# Mutations in a minibinder designed against a Lepista nuda lectin domain

The target is the ricin B lectin domain-containing protein of Lepista nuda.

Target sequence: MSFTGNTLQNASSKLYTDVYGNFFEPGTKIVTYTLNEAPVGTMNQQWRIIPMMTGRNLFVIQSVSTGLYAVVDGTPDINKGIVTGLAPMEWEINTFSGPVSYNIVINVPNTDLFWDVTSSELFTQIILSKKADVPSQMWTPRPTLPSP

Starting binder sequence: MRYREADDPFMRYFREKLLEALADDPALQEAVDRYWDGSFSVARALLGPDEYKRLFEESYEQWKAQ

In silico complex, binder last:
């Protein structure tokens, strides 16, 4: 596999967005975990962030490993988990530039429901939380490059 | 095998559990070991998705209990 994408590192825990166990069935929880080291990196921690044609900062987020999309488990609401899904969901992504790092926030469009990680424990599922402008709701995207 | 496994102790623990699960088949153990890429793809293919998932969950609970 030669696809590359982006890692997404949580600004609070410093852990990376990860498809739990690299399971391929839809409904697999999307968690944070340490960055797996391999000659080219692990694909279940790599994401394609694909802009939509609308131009409203809308994106779909696709796992490089599974080809599945990051979606809400059920109807979007507080504490709902993020899981893999067969059908893409649009996410609103806005940037926040700091002096040291480039961060994004990810939310359900037209809502105040933001990706959040409430613990630094390995494999903590990403959930939706009310907007709080805190590091646990901020992510640093970094491009992954193909290795020889 | 991997010099970077020291930075991910659960991945090292789970890899050992995968190799133990294949103890009766040295050729399959060698395949997992030789083509280890950190994504578990070879081990998942060899064990099948159900056994792989069961072992992953069991290994994580065991690792946490240490």
């Amino acid at each position: 596999m030669s696809f590359t994408g982006n890692t997404l590192q949580n600004a609070s825990s410093k852990l990376y967005t990860d498809v739990y166990g690299n399971f391929f069935e839809p409904g697999t929880k999307i968690v944070t975990y340490t960055l797996n080291e391999a000659p080219v990196g692990t694909m279940n921690q790599q994401w394609r962030i694909i802009p939509m044609m609308t131009g409203r900062n809308l994106f779909v987020i696709q796992s490089v490993s599974t080809g599945l999309y990051a979606v809400v488990d059920g109807t979007p609401d507080i504490n709902k988990g993020i899981v893999t899904g067969l059908a893409p969901m649009e996410w609103e992504i806005n940037t926040f530039s700091g002096p040291v790092s480039y961060n994004i926030v990810i939310n359900v469009p037209n809502t105040d429901l933001f990706w959040d990680v409430t613990s630094s424990e390995l494999f903590t599922q990403i959930i939706l939380s009310k907007k709080a402008d805190v590091p646990s709701q901020m992510w640093t995207p970094r491009p992954t490059l193909p290795s020889p | 095998m991997r010099y970077r496994e020291a930075d991910d102790p659960f991945m090292r623990y789970f890899r050992e559990k995968l190799l133990e699960a294949l103890a009766d088949d040295p050729a399959l153990q060698e395949a997992v070991d030789r083509y280890w890429d950190g994504s578990f793809s070879v081990a998942r293919a060899l064990l099948g998705p159900d056994e792989y998932k069961r072992l992953f969950e069991e290994s994580y609970e065991q690792w946490k209990a240490q």

All structures and binding effects described here are computed predictions, and none is an experimental finding.

## 1. Lys53Met

Taken on its own, Lys53Met is predicted to disfavor binding. The mutation replaces a charged side chain in the binder's fifth helix with an uncharged one of similar length. Neither the starting design nor the mutant can be placed reliably on the target, so contacts cannot explain the difference. The starting design remains the parent sequence.

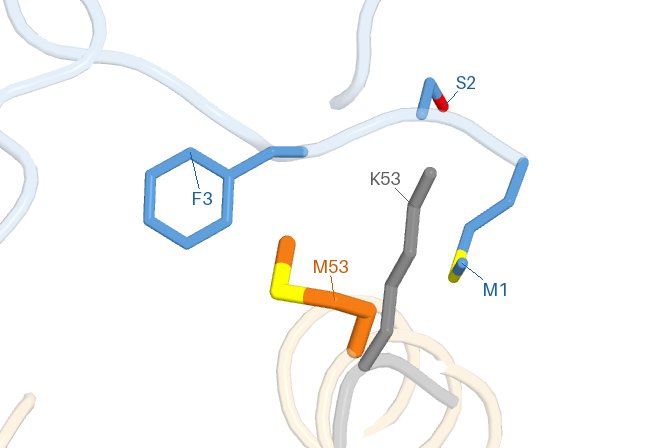
Lys53Met near target Met1, Ser2 and Phe3, with the old binder laid onto the new pose, the old side chain in gray, the new one in orange and target residues in blue. Dashes in these pictures mark polar contacts in a single prediction; the text follows the consensus of the predictions, so the two can differ.

## 2. Tyr60Glu

With Tyr60Glu, also in the fifth helix, predicted binding goes up sharply. A well-defined complex now appears, in which binder Glu60 hydrogen-bonds to target Tyr20 and rests against target Tyr20 and Phe123. Glutamate plausibly suits this site because its carboxylate can accept a hydrogen bond from a tyrosine hydroxyl while its aliphatic stem lies along the rings. This mutant becomes the parent sequence.

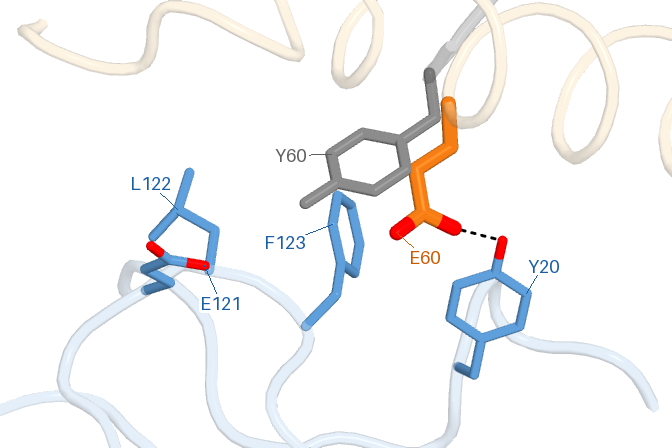
Tyr60Glu with target Tyr20, Glu121, Leu122 and Phe123.

## 3. Asp8Asn and Glu60Tyr

If Asp8Asn and Glu60Tyr are made together, the binder is expected to bind much worse. In the parent sequence, Asp8 sits in a binder loop, lying against target Tyr33 and hydrogen-bonding to it and to target Thr34 and Asn36. The mutant has no dependable binding mode. Restoring Tyr60 removes the glutamate that first produced a defined complex, which may be explanation enough, but the share due to Asn8 is unknown. Neither mutation is kept.

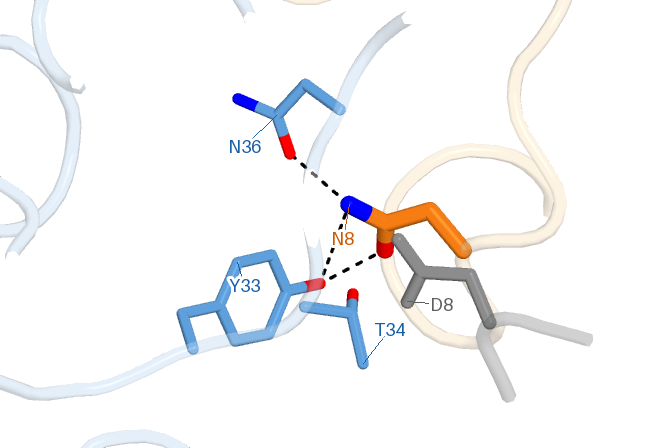
Asp8Asn with target Tyr33, Thr34 and Asn36.

## 4. Tyr3Pro

The computed consequence of Tyr3Pro for complex formation is a loss. Neither residue at this position in the first helix makes a consistent contact with the target, yet the binder shifts. Its Asp8 loses the hydrogen bonds to target Thr34 and Asn36, and its Met11 replaces Phe10 against target Tyr33. Proline restricts the backbone and lacks an amide hydrogen, so it may disturb the segment leading into Asp8. Tyr3 is retained.

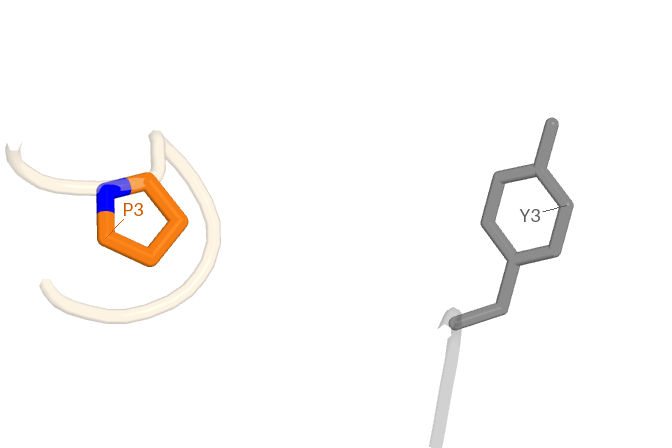
Tyr3Pro, with the old binder laid onto the new pose and no target residue near enough to draw.

## 5. Asp7Arg and Phe40Tyr

Taken together, Asp7Arg and Phe40Tyr are predicted to favor binding. In the first helix, Asp7 only grazes target Thr34, and Arg7 finds no lasting partner. In the fourth helix, Phe40 lies against target Tyr33, whereas Tyr40 meets target Gly21 and Asn22, a polar stretch of loop that may suit its hydroxyl.

Meanwhile, binder Asp8 loses its hydrogen bonds to target Thr34 and Asn36, and binder Phe10 leaves target Tyr33. The contacts therefore do not readily explain the gain, and neither mutation can be credited alone. Both enter the parent sequence.

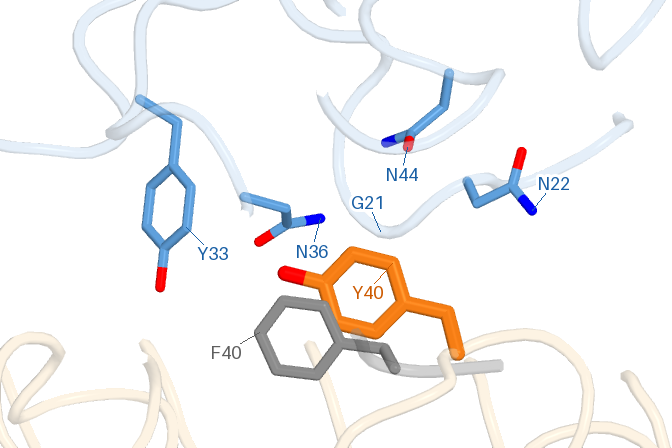
Phe40Tyr with target Gly21, Asn22, Tyr33, Asn36 and Asn44.

## 6. Lys53Trp

With Lys53Trp, modelled binding goes down steeply. The binder's Lys53 lies against target Phe23, presumably through its flexible hydrocarbon chain. Tryptophan might seem a natural partner for that ring, but the mutant no longer settles into a defined complex. The site may be unable to accommodate a rigid indole, or it may benefit from the positive charge, which methionine also lacks. The parent sequence is unchanged.

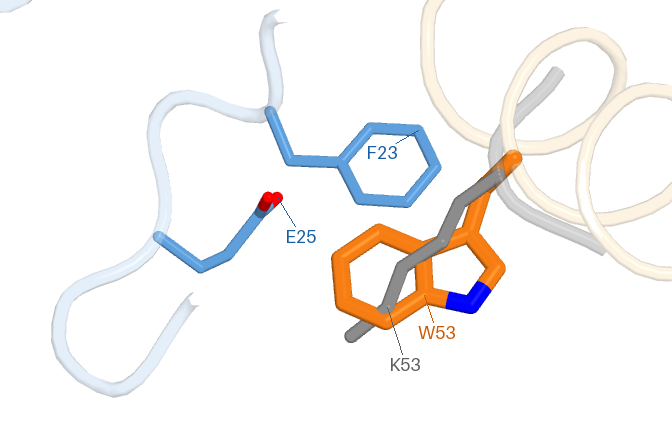
Lys53Trp with target Phe23 and Glu25.

## 7. Asp8Asn and Tyr40Phe

If Asp8Asn is combined with Tyr40Phe, the binder is expected to bind worse. Asn8 preserves the aspartate's hydrogen bond and packing with target Tyr33 and adds a hydrogen bond to target Thr34. The ring at binder position 40 moves from target Gly21 and Asn22 back to Tyr33.

Binder Lys53 and Lys64 gain salt bridges to target Glu25 and Glu121, respectively, while binder Glu57 leaves target Tyr20. The new polar contacts bring no net benefit, perhaps because exposed ion pairs compete with water. The loss cannot be assigned to either mutation, and both are discarded.

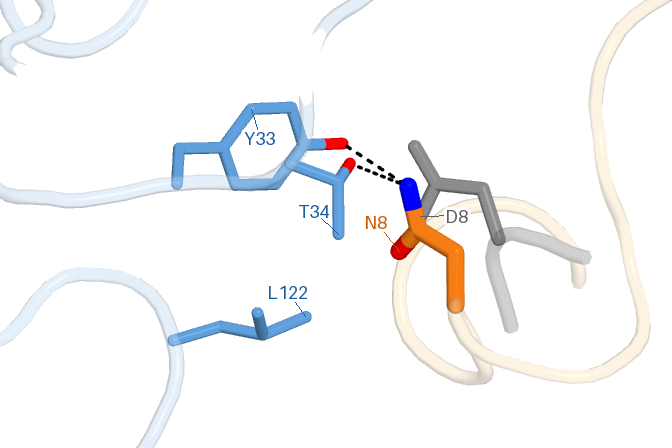
Asp8Asn with target Tyr33, Thr34 and Leu122.

## 8. Arg4Val and Asp8Asn

For Arg4Val with Asp8Asn, the computed effect on complex formation is a large loss. From the binder's first helix, Arg4 lies along target Asn36 and hydrogen-bonds to it, whereas the short, nonpolar valine makes no sustained contact. Asn8 keeps the hydrogen bond to target Tyr33 but no longer packs against it. A salt bridge from binder Lys53 to target Glu25 does not compensate. The pair probably loosens this end of the interface, and it is not carried forward.

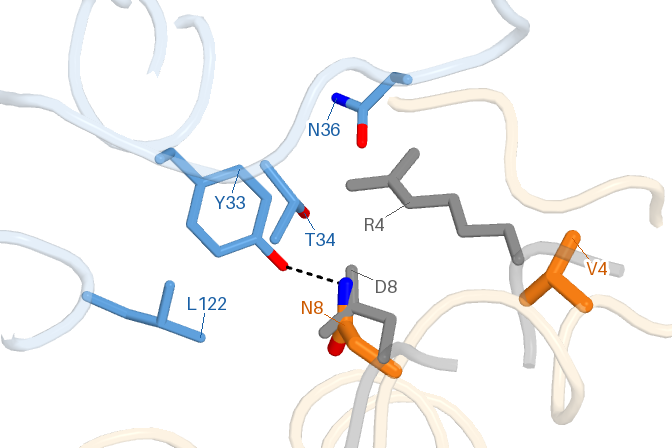
Asp8Asn and Arg4Val with target Tyr33, Thr34, Asn36 and Leu122.

## 9. Tyr40Val

On its own, Tyr40Val is predicted to disfavor binding. Binder Tyr40 rests against target Gly21 and Asn22, which valine scarcely reaches. This suggests that the position needs a side chain large enough to span the gap between the fourth helix and the target. Tyr40 stays in the parent sequence.

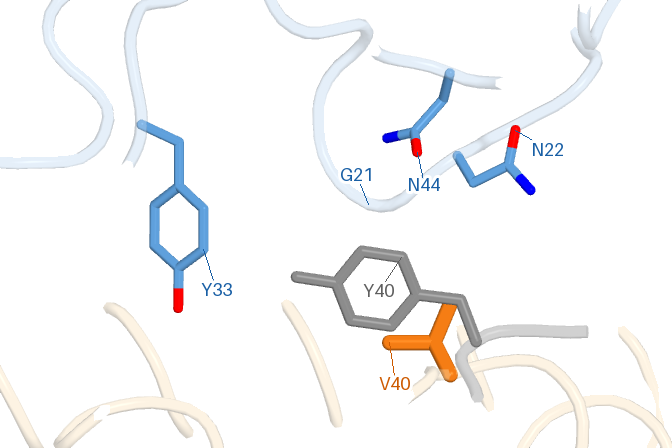
Tyr40Val with target Gly21, Asn22, Tyr33 and Asn44.

## 10. Phe10Tyr and Glu60Asn

With Phe10Tyr and Glu60Asn, predicted binding falls markedly. Tyr10, in the second helix, maintains the phenylalanine's contact with target Phe123. Asn60 still touches and hydrogen-bonds to target Tyr20, but this shorter, neutral residue loses Phe123.

Elsewhere, binder Tyr40 trades its packing against target Gly21 and Asn22 for a hydrogen bond to target Tyr33, and binder Asp8 stops packing against that ring. Binder Lys53 pairs with target Glu25, while binder Lys64 approaches the like charge of target Lys29. Lost packing and repulsion may both contribute, though the mutations cannot be separated here. Neither is kept.

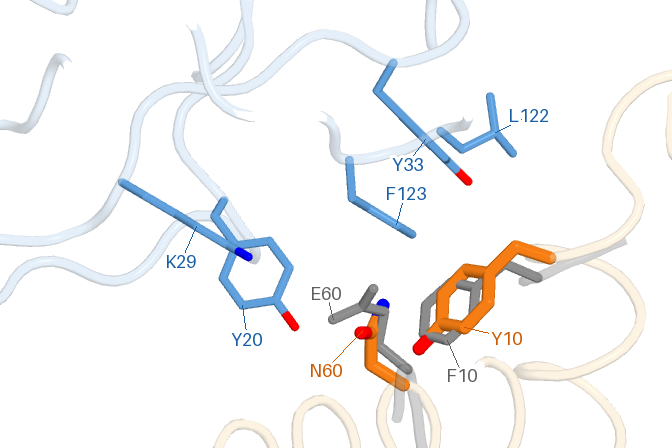
Glu60Asn and Phe10Tyr with target Tyr20, Lys29, Tyr33, Leu122 and Phe123.

## 11. Lys53Tyr and Glu57Phe

If Lys53Tyr and Glu57Phe are introduced, the binder is expected to bind far worse. These positions lie one turn apart in the fifth helix, where Lys53 contacts target Phe23 and Glu57 contacts target Tyr20 and Phe23. With rings at both, the binder has no reliable placement. As with Trp53, rigid side chains may fit this aromatic surface less well than flexible ones, although either mutation could be responsible. The parent sequence stands.

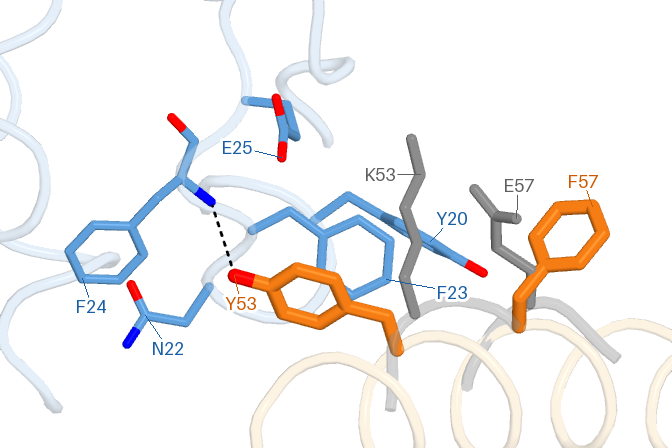
Lys53Tyr and Glu57Phe with target Tyr20, Asn22, Phe23, Phe24 and Glu25.

## 12. Tyr3His and Phe56Thr

The modelled consequence of Tyr3His with Phe56Thr is a severe loss of binding. In the current parent sequence, Tyr3 touches target Glu37, and Phe56 in the fifth helix nestles among target Tyr20, Gly21, Phe23 and Phe123. The mutant yields no well-defined complex. A small, polar threonine would leave much of that aromatic site unfilled, making it the likelier cause, though His3 may contribute. Both mutations are dropped.

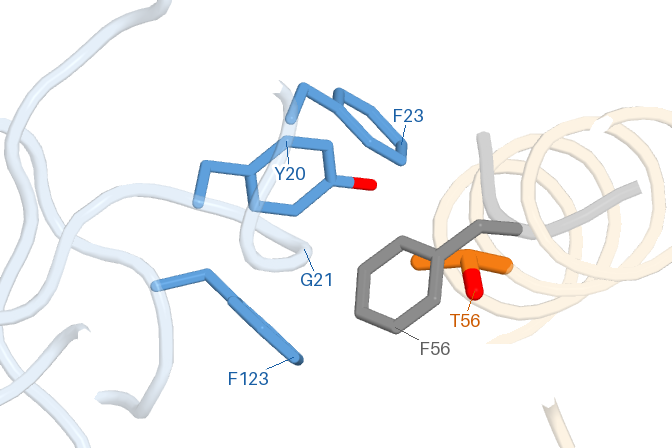
Phe56Thr with target Tyr20, Gly21, Phe23 and Phe123.

## 13. Tyr13Phe and Tyr40Trp

As a pair, Tyr13Phe and Tyr40Trp are predicted to favor binding. Position 13, in the binder's second helix, has no persistent target contact before or after. Trp40 lies against target Tyr33, in place of the tyrosine's contacts with target Gly21 and Asn22, and binder Asp8 regains its hydrogen bond to target Thr34. The broad indole may cover Tyr33 well, but an indirect effect of Phe13 cannot be excluded. Both mutations join the parent sequence.

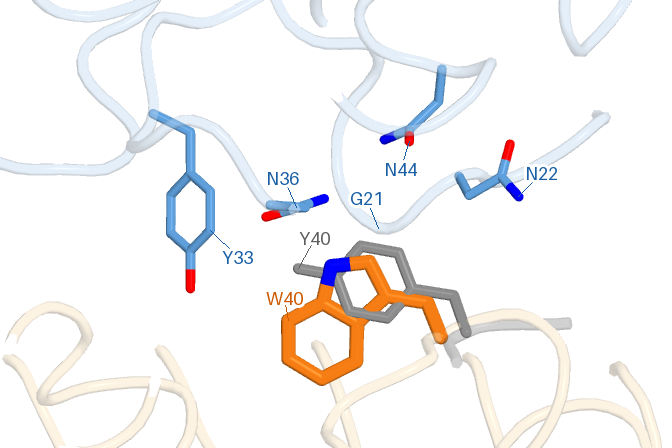
Tyr40Trp with target Gly21, Asn22, Tyr33, Asn36 and Asn44.

## 14. Lys53Phe and Trp63Tyr

With Lys53Phe and Trp63Tyr, computed binding drops sharply. Phe53 retains the lysine's contact with target Phe23. Farther along the fifth helix, Trp63 spans target Leu122 and Phe123, whereas the smaller Tyr63 reaches only Leu122.

Binder Ser41 also loses its hydrogen bond to target Asn22, and binder Arg44 and Glu57 leave target Phe24 and Phe23, respectively. This suggests poorer seating across the interface, to which either mutation could contribute. Neither is retained.

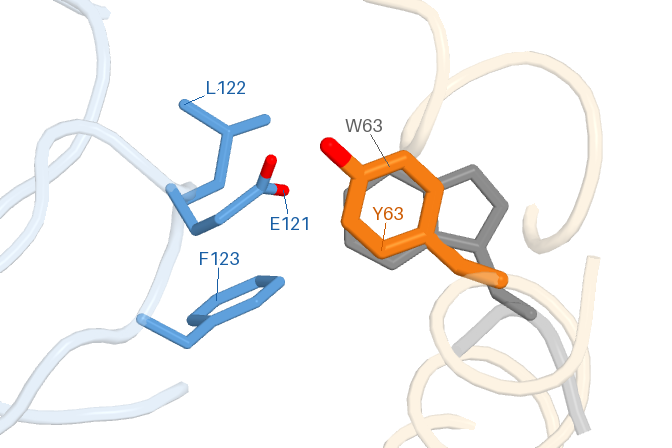
Trp63Tyr with target Glu121, Leu122 and Phe123.

## 15. Asp8Glu and Lys53Arg

If Asp8Glu and Lys53Arg are made, the binder is expected to bind worse, although both conserve charge. Glu8 loses the aspartate's hydrogen bonds to target Tyr33 and Thr34, along with its packing against Tyr33. Arg53 stays against target Phe23 and adds a salt bridge to target Glu25. The extra methylene of glutamate may carry the carboxylate out of position, at a cost that the salt bridge does not repay, but neither mutation is tested alone. The parent sequence is unchanged.

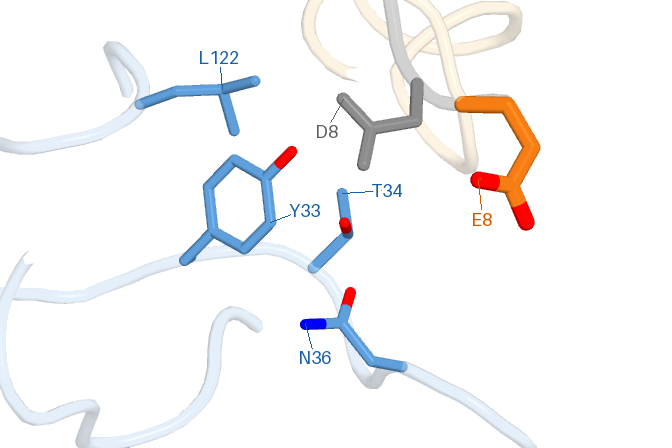
Asp8Glu with target Tyr33, Thr34, Asn36 and Leu122.

## 16. Trp63Ala

For Trp63Ala, the predicted effect on complex formation is a large loss. Alanine cannot replace the indole's contacts with target Leu122 and Phe123. Hydrogen bonds from binder Asp8 to target Thr34 and from binder Ser41 to target Asn22 also disappear. Together with the Tyr63 mutant, this suggests that the full bulk of tryptophan both covers a hydrophobic patch and steadies the binder as a whole. Trp63 is retained.

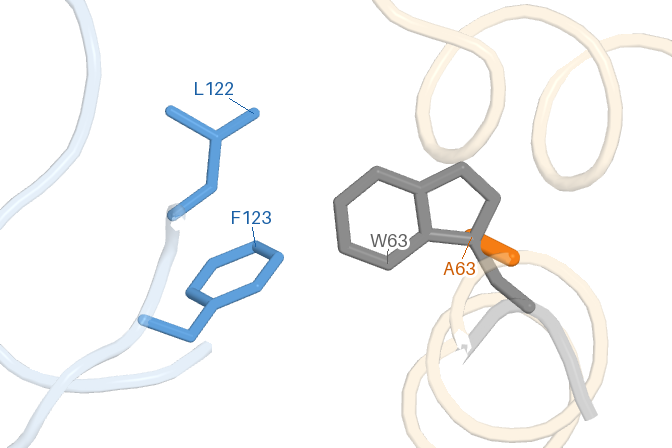
Trp63Ala with target Leu122 and Phe123.

## 17. Phe10Tyr

Taken on its own, Phe10Tyr is predicted to disfavor binding strongly. Tyr10 keeps the contact with target Phe123 and adds one with target Tyr33, while binder Glu57 leaves target Tyr20. These changes hardly explain so large a loss. One possibility is that the hydroxyl enters a nonpolar space without a hydrogen-bonding partner, which would also fit the earlier mutant containing Tyr10. Phe10 stays.

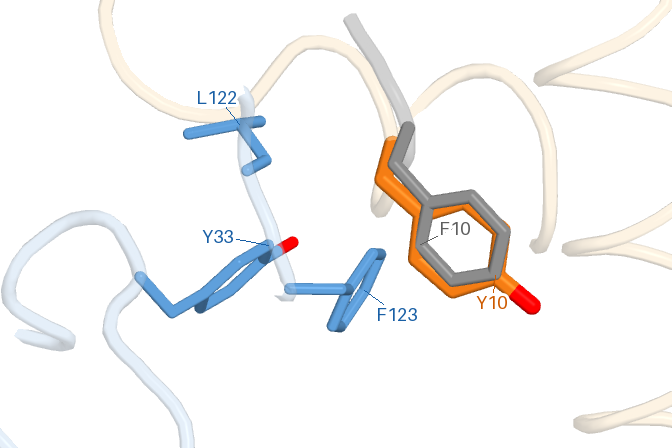
Phe10Tyr with target Tyr33, Leu122 and Phe123.

## 18. Arg4Ala and Phe10Leu

With Arg4Ala and Phe10Leu, predicted binding goes down steeply, and the complex is no longer well defined. Alanine cannot reproduce the hydrogen bond and packing of binder Arg4 with target Asn36. Leucine remains hydrophobic but lacks the flat ring that binder Phe10 presents to target Phe123. Either change could account for the result, and neither is carried forward.

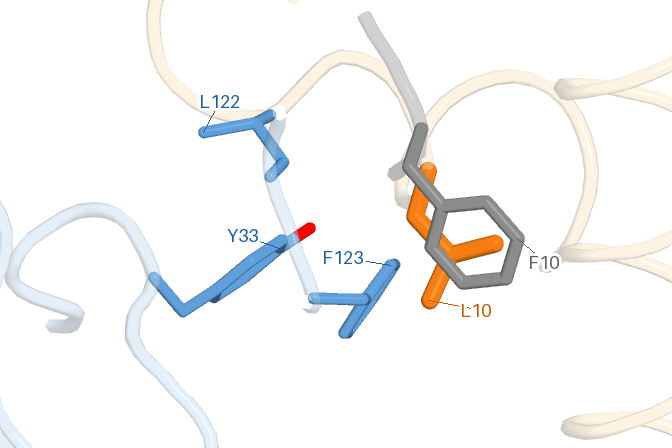
Phe10Leu with target Tyr33, Leu122 and Phe123.

## What the predictions favor against this target

The best design is mutant 13, which differs from the starting design by Asp7Arg, Tyr13Phe, Phe40Trp and Tyr60Glu. It has a confidently modelled interface and is predicted to bind far better than the starting design.

Final binder sequence: MRYREARDPFMRFFREKLLEALADDPALQEAVDRYWDGSWSVARALLGPDEYKRLFEESEEQWKAQ

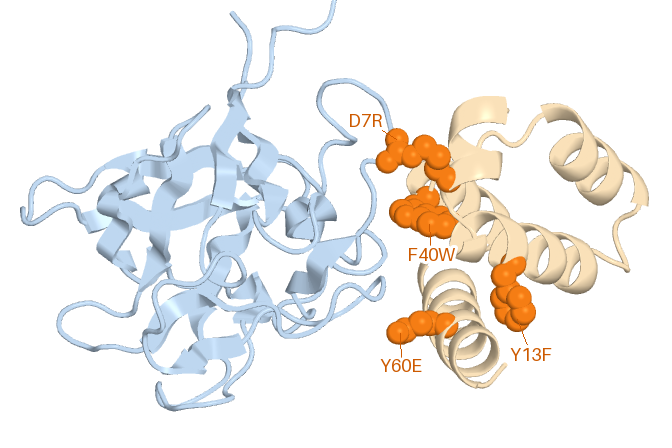
The final complex, with the target in pale blue, the binder in pale orange and the side chains that differ from the start as orange spheres.

The predictions favor a binder that covers the target's Tyr20, Phe23, Leu122 and Phe123, largely from its fifth helix. Binder Phe56 supplies a central ring, Trp63 a broad surface across Leu122 and Phe123, and Phe10 a nonpolar ring against Phe123, with Pro9 beside Leu122. At binder position 60, they favor glutamate, which hydrogen-bonds to target Tyr20 while reaching Phe123. Binder Lys53 and Glu57 appear to suit the surface around target Phe23 as long, flexible, charged residues.

At the neighboring strand residue, target Tyr33, the favored arrangement is a large aromatic at binder position 40 and a short aspartate at position 8, which also hydrogen-bonds to target Thr34. Binder Arg4 extends this polar patch to target Asn36, although positions 4 and 8 are only ever changed alongside others. Binder Ser41, Arg44 and Tyr52 hydrogen-bond to the target loop at Gly21 and Asn22, but their requirements are untested.

The predictions argue against shrinking binder positions 40 and 63, and probably 56, and against tyrosine at 10 or 60, proline at 3, and methionine or aromatic rings at 53. They also give no support to trading existing contacts for a salt bridge to target Glu25, since every mutant that gains one is predicted to bind worse than its parent sequence.